Interviewer: What is the target, and where does the binder sit?

Designer: It is a zinc finger protein from Bacillota, or possibly one domain of it. The site is a strand edge and its surroundings, against which a 65-residue minibinder lays a strand and its first helix. All structures and binding effects here are computed, not measured in a laboratory.

Interviewer: The target sequence is: MEFVCIVCPNSCKLTVADGEVTGNKCPRGKKFALDEMTCPMRTVCTTVRTVFEDRPVLPVRTSADIPKDKMADCMKIANSVVLNRRVKRGEVIVANLFGTGVNLVSSSDMSENF

The starting binder is: SRLMRILSIAMEIAALFSGKNVVVDFWDFEYEDDFADYIIEELAKIVGISKEELVRRAEEELNRR

Folding the sequences together gives this model.
Amino acid sequence: MEFVCIVCPNSCKLTVADGEVTGNKCPRGKKFALDEMTCPMRTVCTTVRTVFEDRPVLPVRTSADIPKDKMADCMKIANSVVLNRRVKRGEVIVANLFGTGVNLVSSSDMSENF
Amino acid sequence: SRLMRILSIAMEIAALFSGKNVVVDFWDFEYEDDFADYIIEELAKIVGISKEELVRRAEEELNRR
Repeated sequence: MEFVCIVCPNSCKLTVADGEVTGNKCPRGKKFALDEMTCPMRTVCTTVRTVFEDRPVLPVRTSADIPKDKMADCMKIANSVVLNRRVKRGEVIVANLFGTGVNLVSSSDMSENF
Repeated sequence: SRLMRILSIAMEIAALFSGKNVVVDFWDFEYEDDFADYIIEELAKIVGISKEELVRRAEEELNRR
């Protein structure tokens, strides 16, 4: 089974057969390929819209990894958000994604005491 | 880190330019600095400018804040 490694810009072509990984140039590529064979996980970085003219867009991220097949559902949630309050970096925007305990949190400080 | 702040602003710029939210996904975010440069390059493609120009705009905005 073949994967393209996304761990670094080298984009190594990885092959996994009988629990063995080949084509990786570093240990991180081997770990990536083995995780992809079981349950692919991703940290998602995205943006949400806000009502604020000075910061109409806020960068956000998942607080932990989520299953790769939940990324589309994550984007539906992010696209539905229009933030109407000021937040600090790390503040929870959407709690408990998909009932997993993973949150969508702010990557940027947008507090009122600029 | 300063690089991560630049990344965050670059995401804001890309979303404003494209008119919709941008998305970038990672496996195992432990090595943030190693991958920030890669992500900024992908964002620059969305905006249609060079990576260097996107970084310059993001740095200008960071300094303004």

Do the binder mutations p.Ser8Val, p.Asn21Gly and p.Val24Ile together favour or disfavour binding?

Designer: They strongly disfavour predicted binding. In the starting binder, Ser8 in the first helix touches target Pro59, loop residue Asn21 hydrogen-bonds to target Thr47 and Asn79, and strand residue Val24 pairs its backbone with target Cys45. Glycine cannot make side-chain hydrogen bonds, which may matter, but this candidate has no reliable pose to examine.

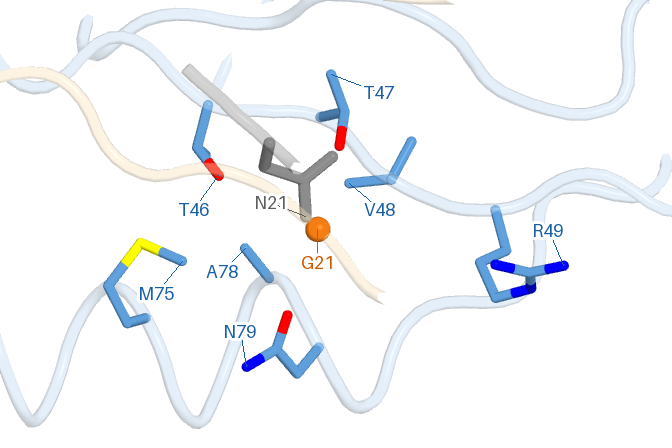
Binder p.Asn21Gly, with the old side chain in gray, the new residue in orange, and target residues including Thr47 and Asn79 in blue. These views use one predicted model apiece and draw its polar contacts as dashes; the discussion ignores those that don't recur across predictions.

Interviewer: True or false: p.Asn21Arg, p.Val24Lys and p.Phe26Ser would cost the starting design some binding.

Designer: True, a large loss is predicted, and the binder's placement is uncertain. Asn21's side chain goes again, as does the Phe26 ring that lies against target Cys45. Long, positively charged side chains may also fit poorly here, though the causes cannot be separated.

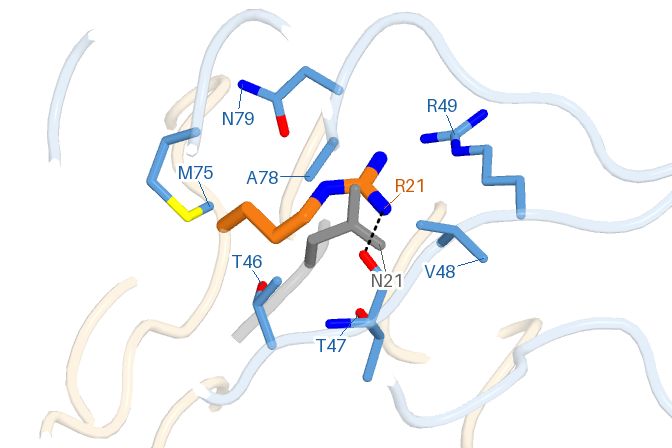
Binder p.Asn21Arg with target Thr47, Arg49 and Asn79.

Interviewer: Would p.Val23Leu leave it binding any differently?

Designer: No, essentially no differently in the prediction, so the starting design stays. On the binder's strand, valine touches target Thr46 and Met75, while leucine reaches Met71 and Met75. One hydrophobic contact seems to substitute for another, although binder Val22 loses a backbone pairing with target Thr47.

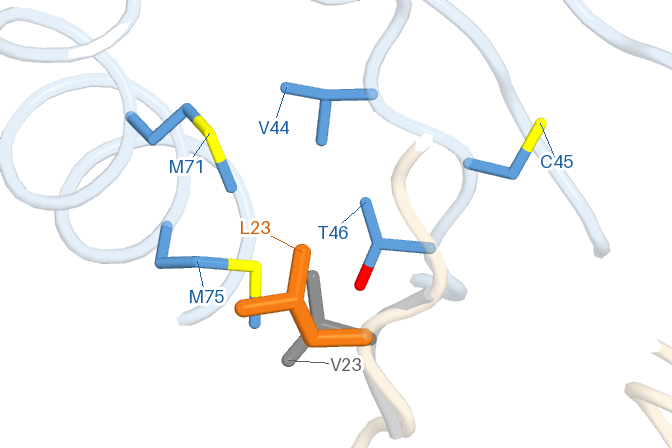
Binder p.Val23Leu with target Thr46, Met71 and Met75.

Interviewer: Do p.Ser8Asp and p.Phe26Val weaken binding?

Designer: No, they are predicted to strengthen it, and both carry forward. Binder position 8 exchanges contact with target Pro59 for a salt bridge to Arg61 and contact with Ser107. Binder Val26 keeps the backbone bond to target Thr43 and rests against that residue instead of Cys45. Elsewhere, binder Asp28 gains a salt bridge to target Arg28. Charge pairing and valine's liking for strands could both help, but neither mutation is tested alone.

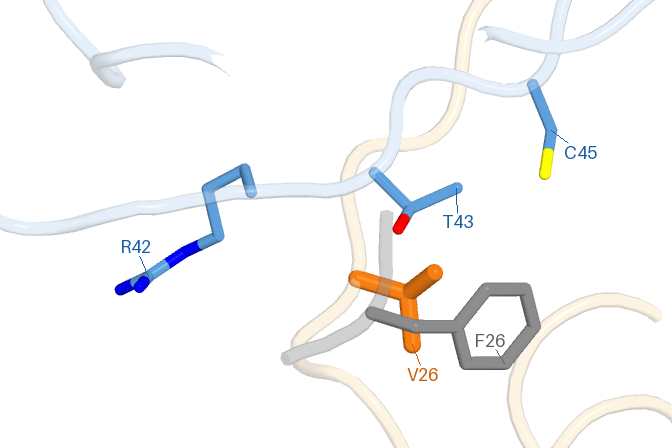
Binder p.Phe26Val with target Arg42, Thr43 and Cys45.

Interviewer: Do p.Val22Gly and p.Trp27Glu compromise binding relative to the best design so far?

Designer: Yes, predicted binding suffers badly, and no dependable pose emerges. These binder residues flank the strand: Val22's backbone bonds to target Thr46 and Thr47, and Trp27 lies against target Ile6 and Phe32. Glycine may loosen the backbone, while glutamate may suit that hydrophobic patch poorly.

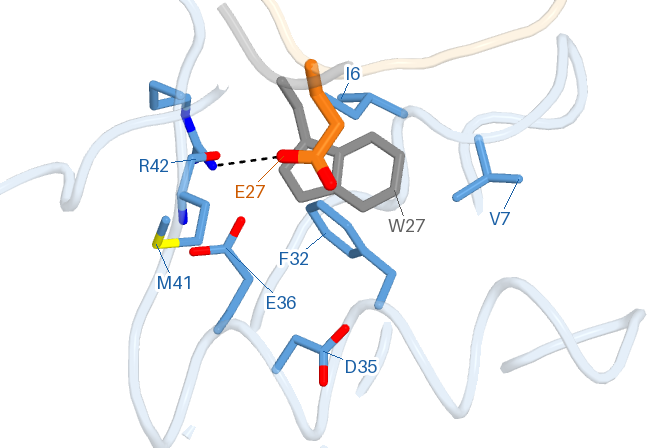
Binder p.Trp27Glu with target Ile6, Phe32 and Glu36.

Interviewer: Will the target be bound less tightly after p.Lys20Trp, p.Trp27Ile and p.Asp28Ser?

Designer: Yes, far less tightly, as modelled. In the binder's loops, Trp20 settles against target Arg49 and Asn79 and bonds to Thr47, where lysine only grazes Arg49. Binder Ile27 keeps target Phe32 and swaps Ile6 for Arg42. However, binder Ser28 lets go of target Arg28, and binder Asn21 loses its bonds to target Thr47. The bulky tryptophan may disturb its neighbour.

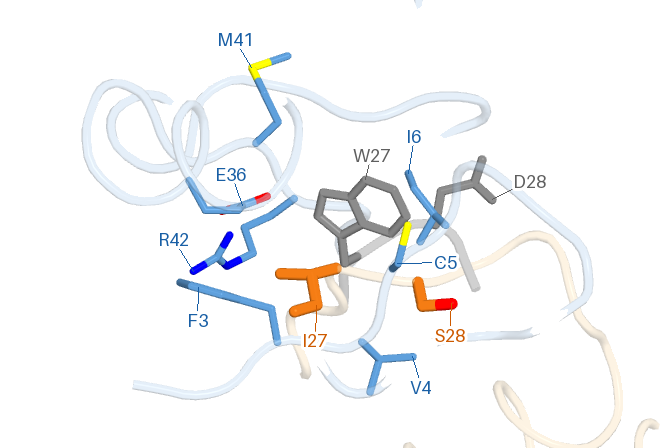
Binder p.Trp27Ile and p.Asp28Ser with target Ile6, Glu36 and Arg42.

Interviewer: Does p.Trp27Pro favour or disfavour binding?

Designer: It does neither in this prediction, and is not kept here. Proline touches the same target residues as tryptophan, Ile6 and Phe32, suggesting that this loop position needs no large aromatic ring.

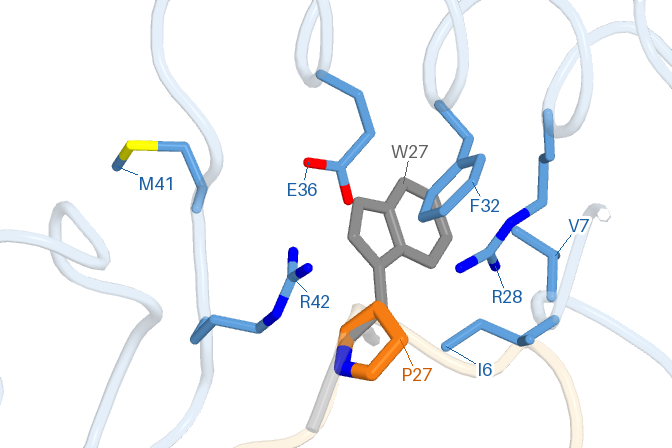
Binder p.Trp27Pro with target Ile6 and Phe32.

Interviewer: True or false: p.Lys20Ala would cost some binding.

Designer: False; predicted binding is retained. Lysine only brushes target Arg49, and alanine makes no lasting contact, so there seems little to lose. With no gain either, lysine stays.

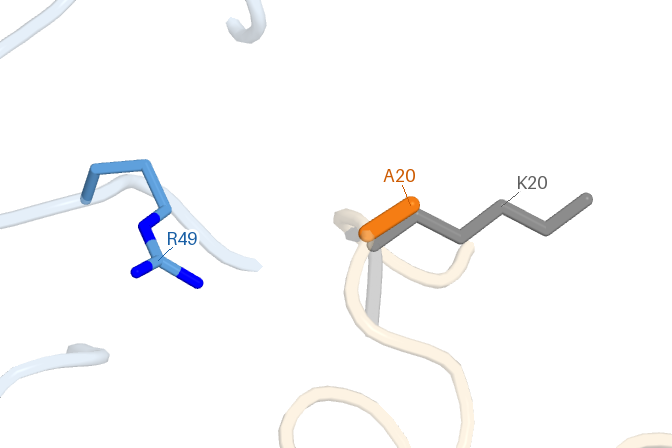
Binder p.Lys20Ala with target Arg49.

Interviewer: Would p.Asp28Trp make any difference?

Designer: No, computed binding is about the same, and aspartate stays. Its salt bridge and backbone hydrogen bond to target Arg28 disappear, and tryptophan finds no stable partner. That pairing therefore looks dispensable.

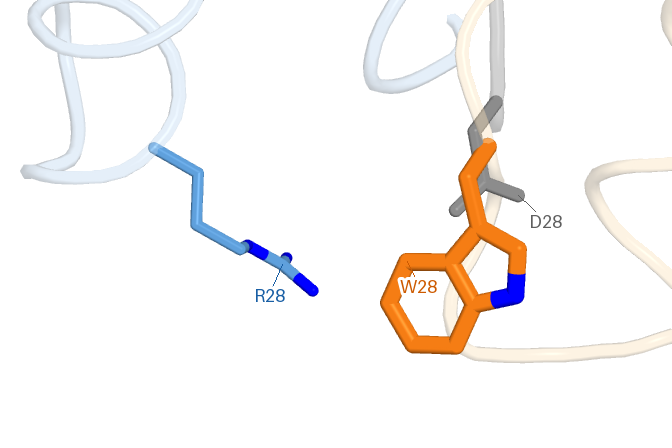
Binder p.Asp28Trp with target Arg28.

Interviewer: Do p.Gly19Asp and p.Arg65Asp weaken binding?

Designer: Yes, severely, in the prediction. Binder Gly19, in a loop, makes a backbone hydrogen bond to target Arg49, and the binder's terminal Arg65 sits against the like-charged target Arg55. Aspartates look attractive on charge alone, so the contacts don't explain this. Perhaps the loop needs a shape that glycine allows, but there is no trustworthy pose to check.

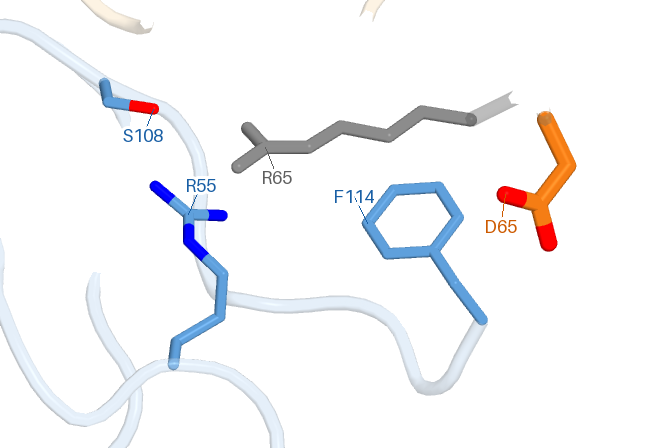
Binder p.Arg65Asp, laid onto the earlier design's pose, with target Arg55, Ser108 and Phe114.

Interviewer: Does p.Phe35Ser compromise binding?

Designer: No, it is predicted to match the best design so far, which stays. Phe35, in the binder's second helix, covers target Thr43, Cys45 and Arg61. Serine gives that up, but binder Phe29 takes over the same patch, which probably compensates.

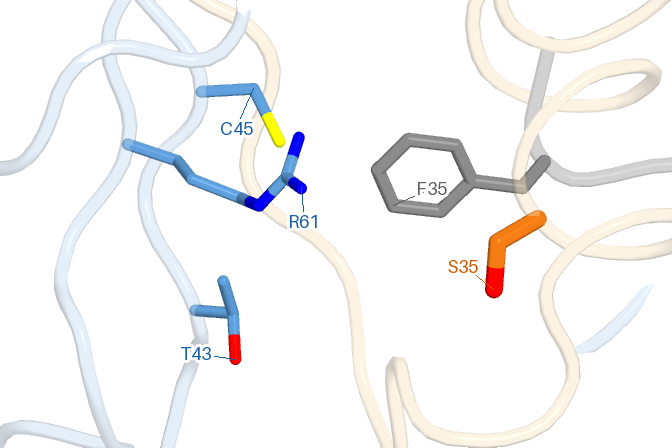
Binder p.Phe35Ser with target Thr43, Cys45 and Arg61.

Interviewer: Will the target be held less tightly after p.Leu7Ala, p.Phe17Leu and p.Val23Tyr?

Designer: No, more tightly by prediction, and all three carry forward. In the binder's first helix, position 7 loses a marginal contact with target Arg61, and position 17 has no steady partner before or after. Binder Tyr23 meets target Thr46 and Met75, as valine does. Its ring may cover them more fully, but the contacts don't show which mutation helps.

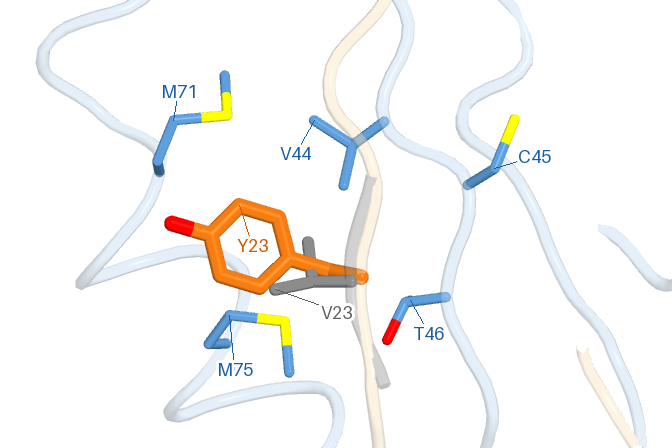
Binder p.Val23Tyr with target Thr46, Met71 and Met75.

Interviewer: Comment on whether p.Asn21His with p.Val22Ser favours or disfavours binding.

Designer: This candidate is computed to bind far more weakly. Binder His21 still bonds to target Thr47 and also touches Val48 and Arg49, but lacks the hydrogen bond to Asn79. Binder position 22 loses its backbone bond to target Thr47, and binder Tyr23 leaves target Thr46. Precise loop geometry may count for more than broader contact.

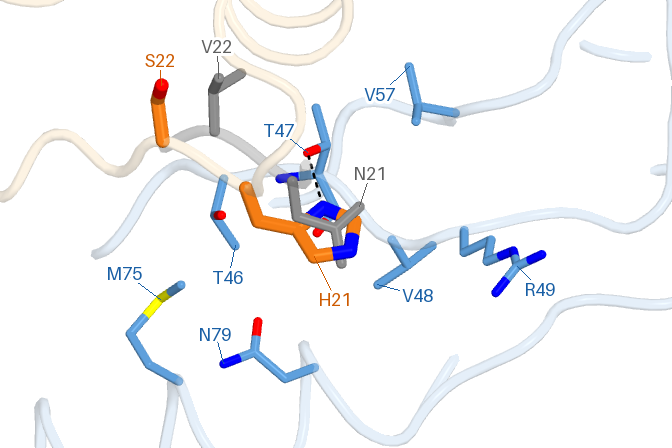
Binder p.Asn21His and p.Val22Ser with target Thr46, Thr47 and Asn79.

Interviewer: True or false: p.Trp27Pro, now on the current best design, would cost some binding.

Designer: False; it gains predicted binding and is kept. Here tryptophan only skims target Arg42, whereas proline rests against it and may also stiffen the loop. The same mutation is neutral in the earlier candidate, so its value appears to depend on the surrounding sequence.

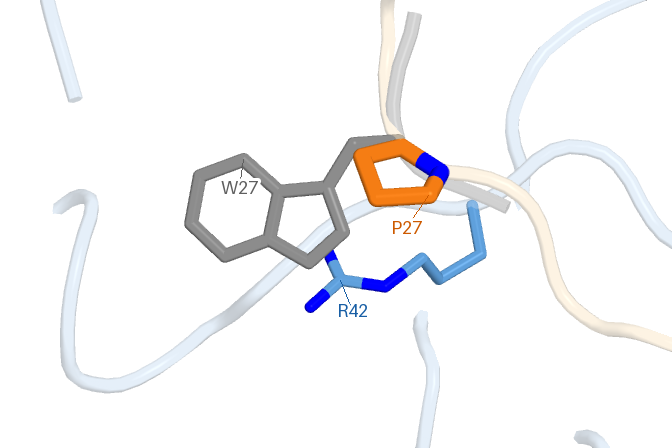
Binder p.Trp27Pro with target Arg42.

Interviewer: Would a candidate with p.Met11Asp and p.Arg65Gln bind any differently?

Designer: Yes, it is expected to bind much more weakly. From the binder's first helix, Met11 spans target Cys45, Thr46, Thr47 and Pro59. Aspartate reaches only Thr46, hydrogen-bonding to its backbone, while binder Gln65 loses touch with target Arg55. Putting a short, charged side chain in that packed spot is a plausible cause, though not an isolated one.

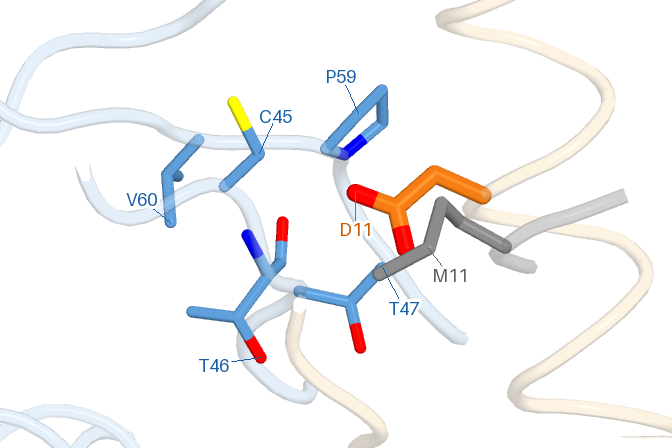
Binder p.Met11Asp with target Cys45, Thr46, Thr47 and Pro59.

Interviewer: Do p.Glu12Ser, p.Tyr23Thr and p.Val24Leu weaken binding?

Designer: Yes, the modelled loss is large. In the binder's first helix, Glu12 forms a salt bridge with target Arg55 and touches Val57 and Pro59; serine keeps only Val57, bonding to its backbone. Binder Thr23 retains tyrosine's partners and adds a hydrogen bond to target Thr46. Binder Leu24 preserves the backbone pairing with target Cys45, but binder Ile39 loses contact there. The missing salt bridge and altered packing may both contribute.

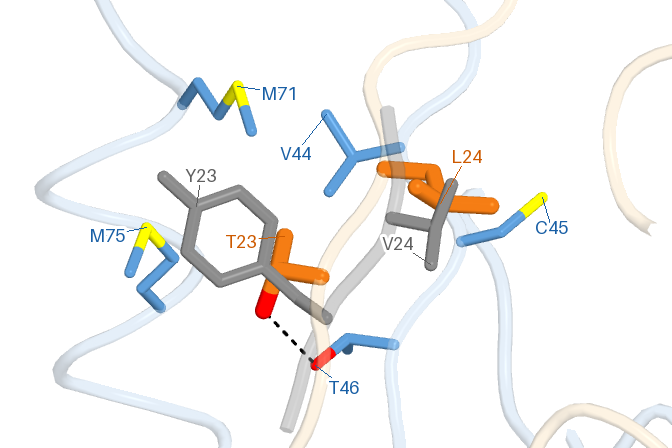
Binder p.Tyr23Thr and p.Val24Leu with target Cys45, Thr46, Met71 and Met75.

Interviewer: Do p.Glu12Leu, p.Leu16Tyr and p.Pro27Asp compromise binding relative to the best design so far?

Designer: Yes, predicted binding falls sharply. Binder Leu12 lies along target Val57, Leu58 and Pro59 but cannot pair with Arg55's charge. A helical turn away, binder Tyr16 loses leucine's contact with target Val57, and binder Asp27 hardly reaches target Met41 and Arg42. Both candidates lacking Glu12 fare badly, which suggests its salt bridge matters, although each carries other mutations.

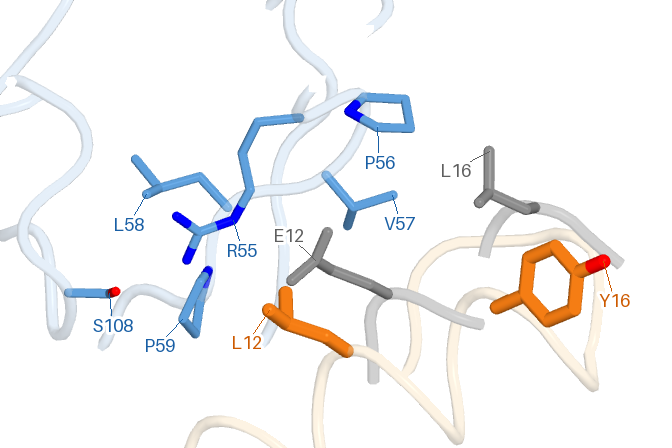
Binder p.Glu12Leu and p.Leu16Tyr with target Arg55, Val57 and Pro59.

Interviewer: Which design is best overall?

Designer: The one combining p.Leu7Ala, p.Ser8Asp, p.Phe17Leu, p.Val23Tyr, p.Phe26Val and p.Trp27Pro. It is predicted to bind far better than the start, with a confidently modelled interface.

Its sequence is: SRLMRIADIAMEIAALLSGKNVYVDVPDFEYEDDFADYIIEELAKIVGISKEELVRRAEEELNRR

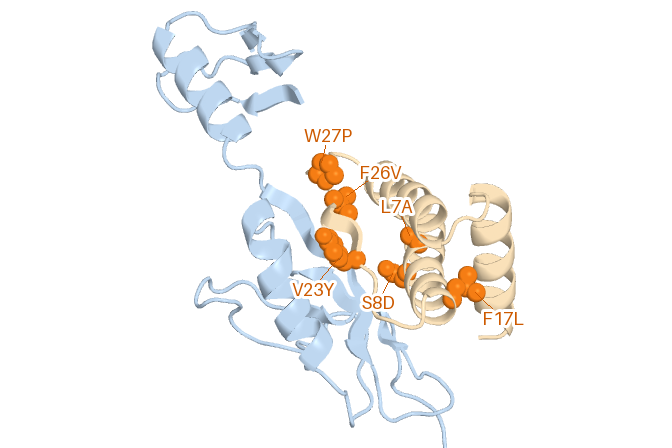
The final complex, with the target in pale blue, the binder in pale orange, and side chains that differ from the start as orange spheres.

Interviewer: What does this target want from a binder?

Designer: The predictions favour backbone bonding along the target's Thr43 to Thr47 strand, supplied by binder valines 22, 24 and 26. Alongside, they favour binder Asn21 for hydrogen bonds to target Thr47 and Asn79, and a largely hydrophobic residue at 23, tyrosine in the best design, against target Met71 and Met75. In that setting, binder Pro27 suits target Arg42.

On the binder's first helix, they favour hydrophobic Met11 and Leu16 against the target's Cys45 to Thr47 stretch and Val57 respectively, with acidic Glu12 facing target Arg55. Binder Asp8 belongs to the best design too, though there it touches target Pro59 and Ser107 without the Arg61 salt bridge.

Binder positions 20, 28 and 35 each tolerate a lone mutation. The predictions argue against replacing binder Gly19, Asn21 or Val22, putting charge at 11, 24 or 27, and removing the acid at 12. Those warnings all come from combined mutations, so each position's share remains an inference.